Designing a nanobody against a Streptomyces tail assembly chaperone

The target was a tail assembly chaperone from Streptomyces, or possibly one domain of it.

Target sequence: MASYSLDDIRAAAERKYGSTDIEVGGEAVRLLNPLRLPKARRDALLTLQEQMGKEDSDQAELLSEAIRTVAQSEKAAAKLLDEVDGDLAILAEIFGHYGESTQAGEASASQG

The site was mostly helical, combining nonpolar side chains with polar and charged ones, and took in part of a loop. The binder was a nanobody, a single antibody domain with three variable loops (CDR1, CDR2 and CDR3) on a framework.

Starting binder sequence: EVQLVESGGGLVQAGGSLRLSCVASGITSSMLAMAWYRQPPGNERDWVATIIKDDTYYADSVKGRFTVSRDNAKNTLYLQMNSLEPEDTATYYCWDILTFIWGQGTLVTVSS

This is the structural model for those sequences.
């Protein structure tokens, strides 16, 4: 008969849904996998996607807000965003690497 | 309900070309902040290219060979792959950056 500790389950989730760590000033800024976010934060990302579709949207600001939404803390996000200073190319690079660590299947599981 | 579906993969000889498509279905994504990734057999997922509105960004390994583009009228993202090399062999995925929706992938095999 097998039983599972919560610590074992947490360790499995961390291995599968790990964060993307970006070093800023000798400290790691962690961008959390979306499955590690509370529902309210995941919902905020959907709102940003809708705003990105608007004709006059500010892409750098929307991606910066996405970083604030997925970062481990507001302080960590601010540290990273201060260094980025609204540079779209840097934001694109960050999200490129963030995608590498993100497990994809859960968001695309629904089949119409 | 939103689903991304890749197509256009297949077997191609080194030096050849392929164009991949990623079509959004269901409730429409804006497709304004999208990326392509690839997962070589037995390896981790690697970032390939990103498009944010009209700006494109590429991993160094594909610069000058791959081109990402978008047709908003068709809700379709494209990846044009030229001068293919065996190391480009992978399953290719598209990803909606702000919604974290992934496609199911299309296999590209480049033979030497």
């Amino acid at each position: 008969m097998a039983s599972y500790s919560l610590d074992d389950i947490r360790a499995a989730a961390e291995r599968k849904y790990g964060s993307t760590d970006i070093e800023v000033g000798g400290e790691a800024v962690r961008l959390l996998n979306p499955l590690r976010l509370p529902k309210a934060r995941r919902d905020a990302l959907l709102t940003l996607q809708e705003q990105m579709g608007k004709e006059d949207s500010d892409q750098a600001e929307l991606l910066s807000e996405a970083i604030r939404t997925v970062a481990q803390s507001e302080k960590a996000a601010a540290k990273l965003l201060d260094e980025v200073d609204g540079d779209l190319a840097i934001l694109a690079e960050i999200f490129g690497h963030y995608g590498e660590s993100t497990q994809a299947g859960e968001a695309s599981a629904s089949q119409g | 309900e939103v689903q991304l579906v890749e197509s256009g993969g297949g077997l191609v000889q080194a030096g050849g070309s392929l164009r991949l498509s990623c079509v959004a279905s269901g409730i429409t994504s804006s497709m304004l902040a999208m990326a392509w990734y690839r997962q070589p057999p037995g390896n981790e997922r690697d970032w390939v290219a990103t498009i944010i509105k009209d700006d494109t960004y590429y991993a160094d390994s594909v610069k000058g060979r791959f081109t990402v583009s978008r047709d908003n009228a068709k809700n379709t993202l494209y990846l044009q792959m030229n001068s293919l090399e065996p190391e480009d062999t992978a399953t290719y995925y598209c990803w909606d950056i702000l919604t974290f929706i992934w496609g199911q992938g299309t296999l590209v095999t480049v033979s030497s």

None of these binders was made or assayed, so every structure and binding effect is a prediction. Residues are numbered sequentially along each chain, not by an antibody scheme. At each step, a script made one substitution in the best design so far.

Step 1. I52F placed an aromatic ring in CDR2, where the binder's isoleucine had packed against the target's Q59, L63, L88 and A92. If this substitution were made, binding would probably be severely compromised. The variant had no reliable pose, and the starting design was kept. Phenylalanine is also hydrophobic, but its broad ring may have been too large for the space.

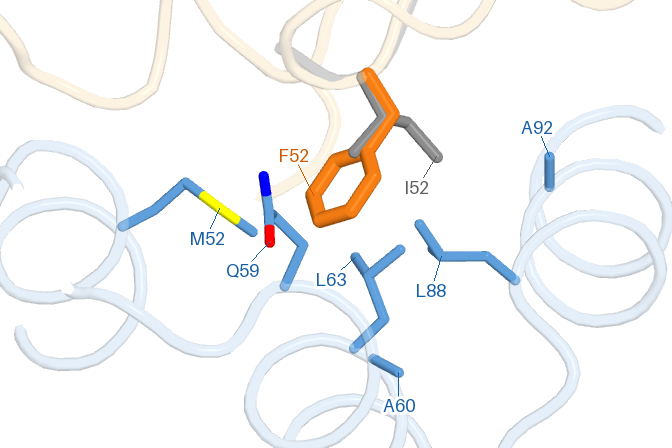
I52F laid onto the earlier pose near target Q59, L63, L88 and A92, with the old side chain gray, the new one orange and target residues blue. In every panel, a dashed line is a polar contact in that particular model; the description keeps to bonds found in a majority of the models.

Step 2. I97Y changed a CDR3 isoleucine that rested on the target's F95. It was expected to weaken binding greatly and was dropped. No dependable complex emerged. Tyrosine brings both bulk and a hydroxyl group, and either could have disturbed a close nonpolar fit.

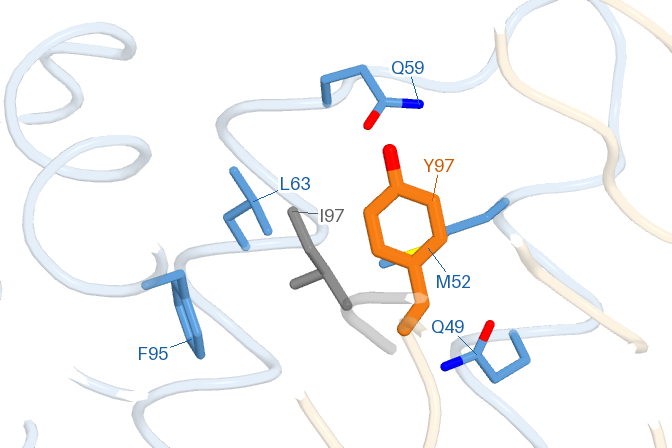
I97Y with target Q49, M52, L63 and F95.

Step 3. I97T put a smaller residue in place of the same isoleucine beside target F95. On this prediction, it would make binding much weaker. The pose was again uncertain, and I97 stayed. Threonine branches like isoleucine but is shorter and polar. Together, the two variants suggested a need for a medium-sized, wholly nonpolar side chain.

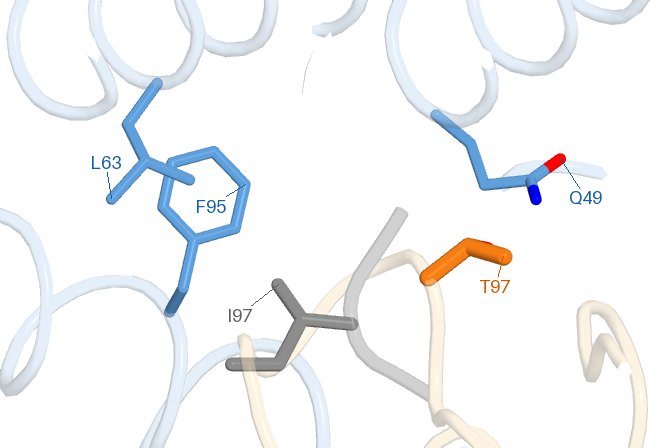
I97T with target Q49, L63 and F95.

Step 4. L98M replaced a CDR3 leucine lying against the target's Q49 and M52. The mutant was predicted to bind less avidly than the best design so far and was set aside. Methionine kept those contacts and also reached target L48 and A66, so the contacts alone did not explain the loss. Immobilizing its flexible chain may have cost more than the added packing returned.

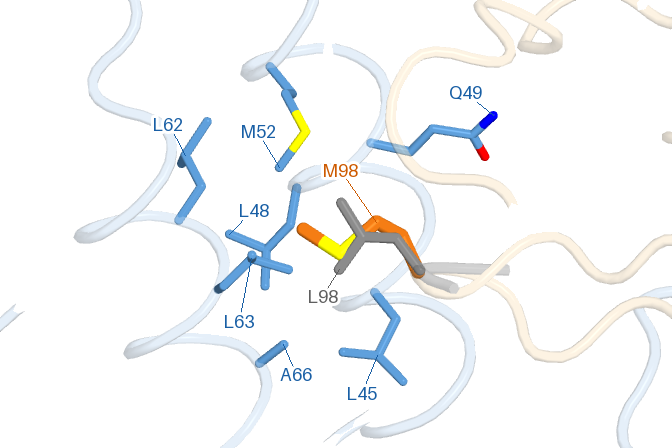
L98M with target L48, Q49, M52 and A66.

Step 5. The binder was changed by F100K, at a CDR3 ring that had packed against the target's P34, L45 and Y98. What followed in the prediction was a severe impairment of binding. With no credible pose for the variant, F100 remained. Lysine probably lacked the flat surface needed to cover this hydrophobic patch, and burying its charge would have been costly.

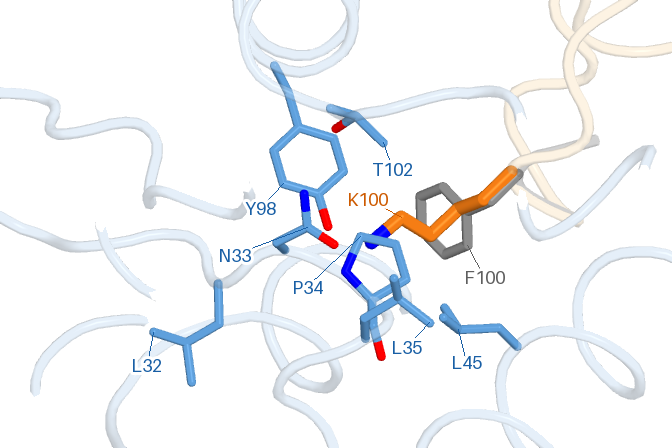
L32, P34, L45 and Y98 of the target around F100K, laid onto the earlier pose.

Step 6. L32Y enlarged a CDR1 residue that touched the target's M52 and G53. As a variant of the best design so far, it was computed to be a far weaker binder. It could not be placed with confidence and was discarded. Glycine lets a neighbor approach the backbone closely, perhaps leaving too little room for tyrosine.

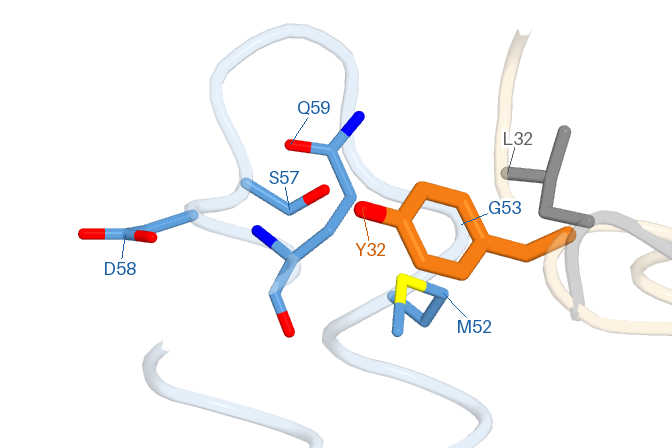
L32Y laid onto the earlier pose near target M52 and G53.

Step 7. T50I altered a CDR2 threonine that only grazed the target's A92. With this substitution, binding would probably be improved, and the variant became the best design so far. Isoleucine packed properly against A92, likely because an all-hydrocarbon side chain suits alanine's methyl group better than a hydroxyl does. Elsewhere, binder K53 gained a hydrogen bond to the backbone of target K54, and binder F100 reached target L37, while binder T99 lost its packing against target Q49.

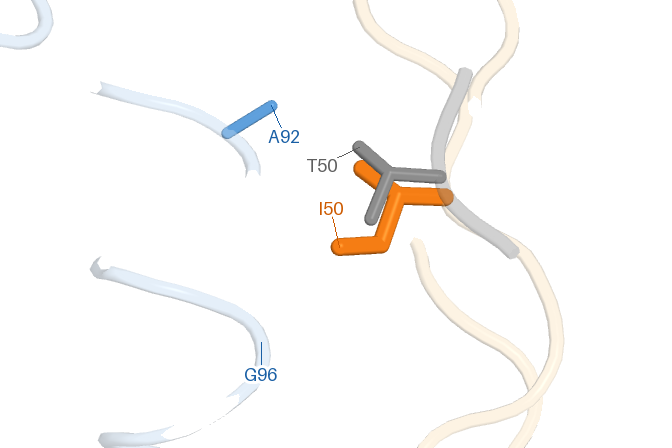
T50I with target A92 and G96.

Step 8. I50Q exchanged the new isoleucine, packed against target A92, for an amide side chain. It was expected to weaken binding sharply, so I50 was retained. No trustworthy pose was found. Glutamine needs hydrogen-bond partners that a methyl group cannot supply. The preference for isoleucine over both threonine and glutamine pointed to a nonpolar site.

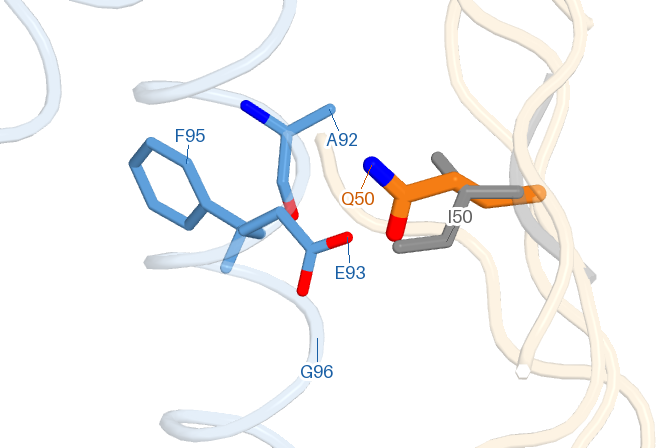
I50Q laid onto the earlier pose near target A92, E93, F95 and G96.

Step 9. K53N shortened a CDR2 lysine that hydrogen-bonded to the target's S57 and to the backbone of its M52 and K54, while packing against M52 and Q59. On this prediction, binding would become far weaker, and the lysine stayed. The variant's placement was unresolved. Asparagine can form hydrogen bonds, but it probably lacked the reach and charge to engage this loop in the same way.

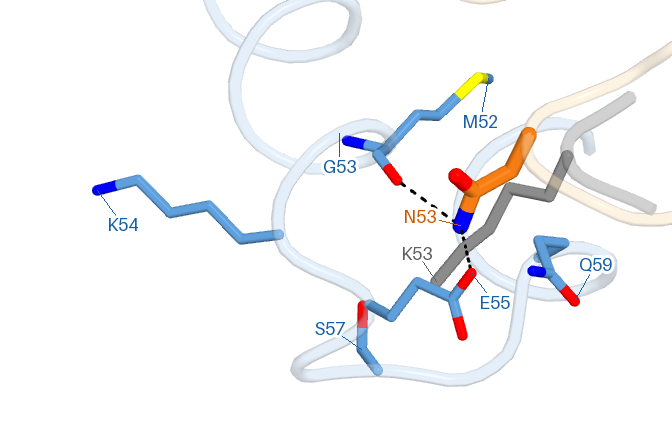
K53N with target M52, K54, S57 and Q59.

Step 10. I52V trimmed one carbon from the binder isoleucine that now touched the target's M52, Q59, L63 and A92. The mutant was predicted to bind much less avidly than the best design so far and was not kept. It gave no convincing pose. Valine may have left a gap where phenylalanine had been too bulky, implying a narrow tolerance for size.

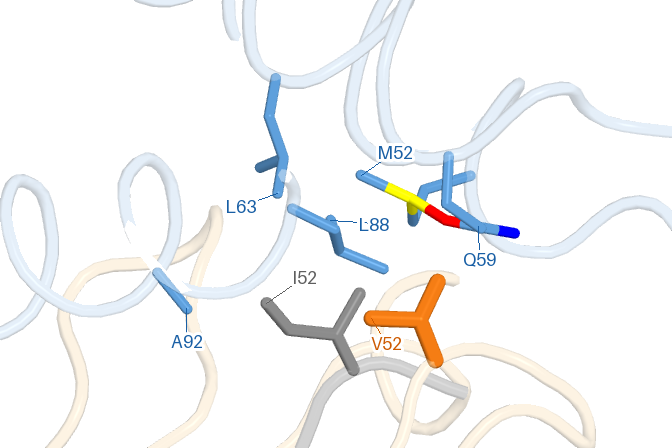
I52V with target M52, Q59, L63 and A92.

Step 11. The binder was changed by F100E, removing the ring that lay against target P34, L37, L45 and Y98. The computed consequence was a large impairment of binding, and the substitution was dropped. No reliable complex formed in the model. Since lysine had also fared badly, the likely problem was exchanging a hydrophobic ring for a charge of either sign.

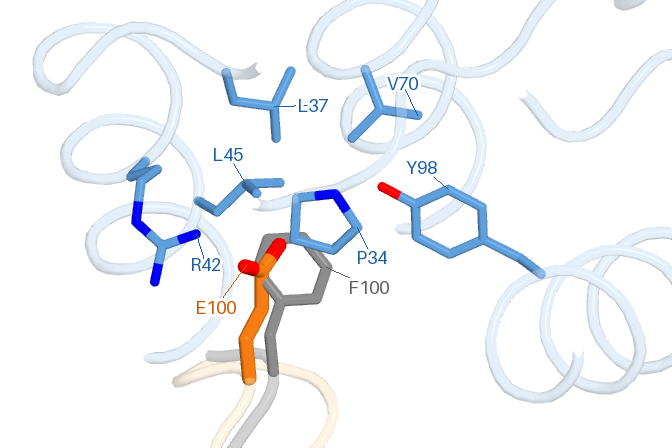
F100E laid onto the earlier pose near target P34, L37, R42, L45 and Y98.

Step 12. D96Y replaced a CDR3 aspartate that hydrogen-bonded to the target's Q49. The variant was predicted to be about as effective a binder as the best design so far and was not carried forward. The pose shifted, with tyrosine only brushing target Q49, M52 and G53. Binder S29 gained packing against target G53, and binder L98 against target A66 and F95. Meanwhile, binder L32 and K53 lost packing against target M52, and binder I52 against target L63. These gains and losses may have roughly cancelled.

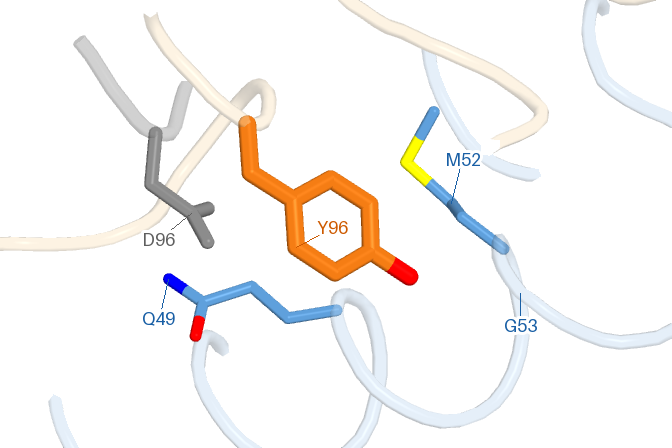
D96Y with target Q49, M52 and G53.

Step 13. L98M was tried in the T50I background, where the leucine touched target L48 and Q49. If it were made here, binding would probably be badly compromised, so it was not adopted. Methionine kept both contacts and added packing against target M52 and a backbone hydrogen bond to Q49, while binder W102 reached target Q103. Binder L32, I52 and K53 lost the same packing as in step 12, where predicted binding had hardly changed. The contacts therefore offered no clear explanation, although flexibility remained a possible cost.

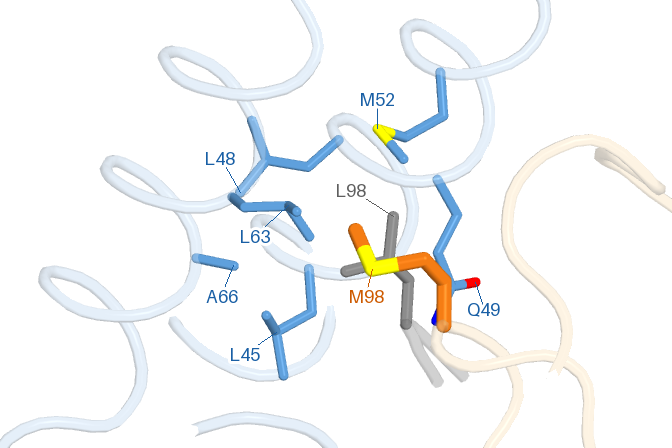
L98M with target L48, Q49, M52 and L63.

Step 14. I52E introduced a charge where the binder's isoleucine met target M52, Q59, L63 and A92. It was expected to weaken binding drastically, and I52 was kept. The model gave no secure pose. A carboxylate would probably lose its surrounding water here without finding a compensating charge. Across all three replacements, both shape and nonpolar character appeared to matter.

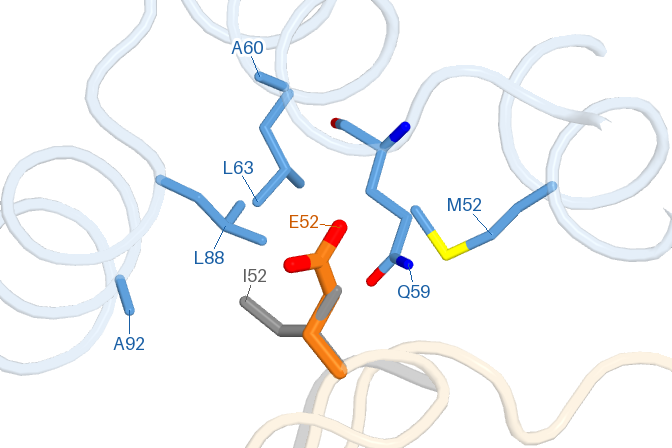
I52E laid onto the earlier pose near target M52, Q59, L63 and A92.

Step 15. F100K was tried with I50 present, replacing the ring that contacted target P34, L37, L45 and Y98. On this prediction, it would make binding far weaker, and it was discarded. The pose was once more uncertain. Getting the same result in two backgrounds supported the inference that this patch needed hydrophobic cover.

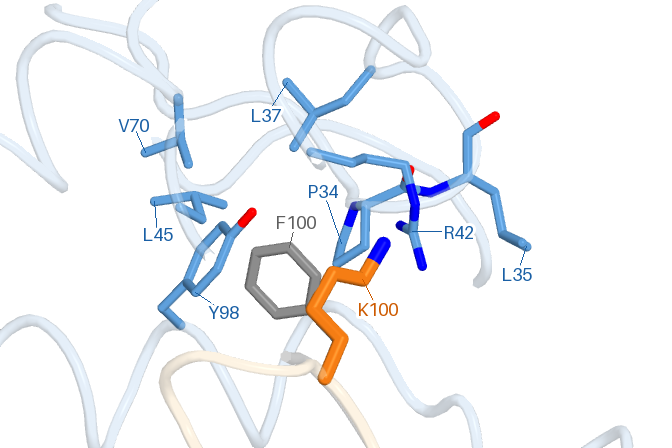
F100K laid onto the earlier pose near target P34, L37, L45 and Y98.

Step 16. A33P changed a CDR1 alanine that packed against target M52. The mutant was predicted to bind about as well as the best design so far, and alanine was retained. Proline preserved that contact. Binder L32 gained packing against target Q49, while binder I52 lost it against target A92. Binder K53 traded its backbone hydrogen bond from target K54 to S57 and stopped packing against M52. A compact nonpolar residue seemed sufficient at position 33, with the rearrangements bringing no net benefit.

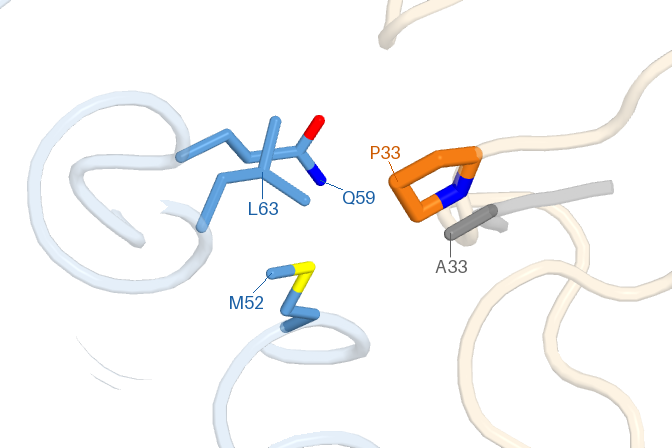
A33P with target M52, Q59 and L63.

Step 17. The binder was changed by L98F, at the leucine touching target L48 and Q49. The predicted result was enhanced binding, and this variant, which also carried T50I, became the best design so far. Phenylalanine kept both contacts and added target M52, although binder T99 lost its packing against target L46. Methionine had reached the same residues with the opposite outcome, so the gain plausibly came from a broad, rigid ring fitting the helical surface better than a flexible chain.

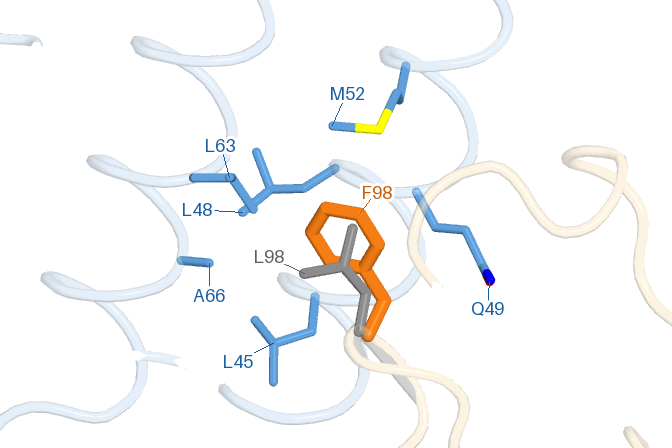
L98F with target L48, Q49 and M52.

Step 18. Y57F removed the hydroxyl from a CDR2 ring packed against the target's L88, A89 and A92. The variant was computed to be a stronger binder than the best design so far and replaced it. The ring kept the same partners. Binder D55 gained packing against target L88, while binder K53 lost it against target M52. The hydroxyl had shown no hydrogen bond to the target, so removing it probably gave a better match to this nonpolar surface.

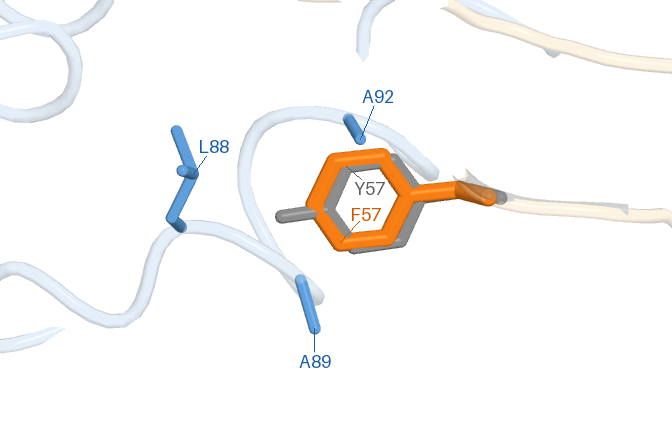
Y57F with target L88, A89 and A92.

The best design overall was T50I+Y57F+L98F. It was predicted to bind far better than the starting nanobody, and its interface was modelled with confidence.

Final binder sequence: EVQLVESGGGLVQAGGSLRLSCVASGITSSMLAMAWYRQPPGNERDWVAIIIKDDTFYADSVKGRFTVSRDNAKNTLYLQMNSLEPEDTATYYCWDIFTFIWGQGTLVTVSS

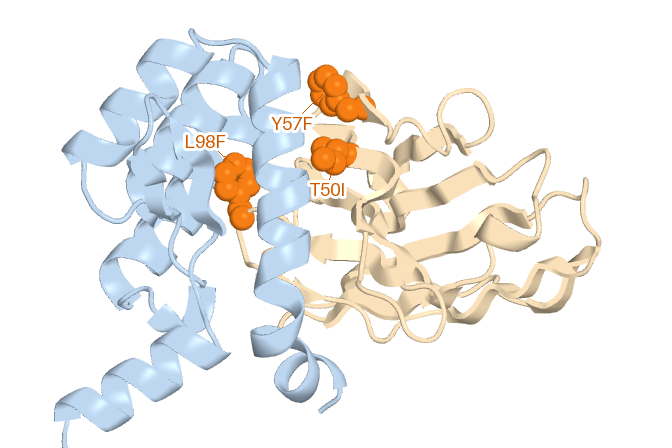
The whole final complex, with the target pale blue, the binder pale orange and the substituted side chains T50I, Y57F and L98F as orange spheres.

The predictions favored closely fitted hydrophobic side chains on this target's helices. In CDR2, that meant I50 against target A92, I52 against target M52, Q59 and L63, and F57 over target L88, A89 and A92. In CDR3, it meant I97 against target F95, F98 along target L48, Q49 and M52, and F100 over target P34, L37, L45 and Y98. The long, positively charged K53 was favored for hydrogen bonding to the target loop around K54 and S57. Framework residues Y37, W47 and W102, with W95 of CDR3, covered much of the target helix from E93 to Q103, but their importance was not tested by substitution.

The predictions argued against charge at binder positions 52 and 100, polar side chains at 50 and 97, shortening at 52 and 53, and methionine at 98. They favored phenylalanine at 57, 98 and 100, but disfavored it at 52, as they did tyrosine at 32 and 97. Positions 33 and 96 each tolerated the one alternative tried. Overall, they favored nonpolar side chains matched in size and shape to each patch over simply adding bulk or contacts.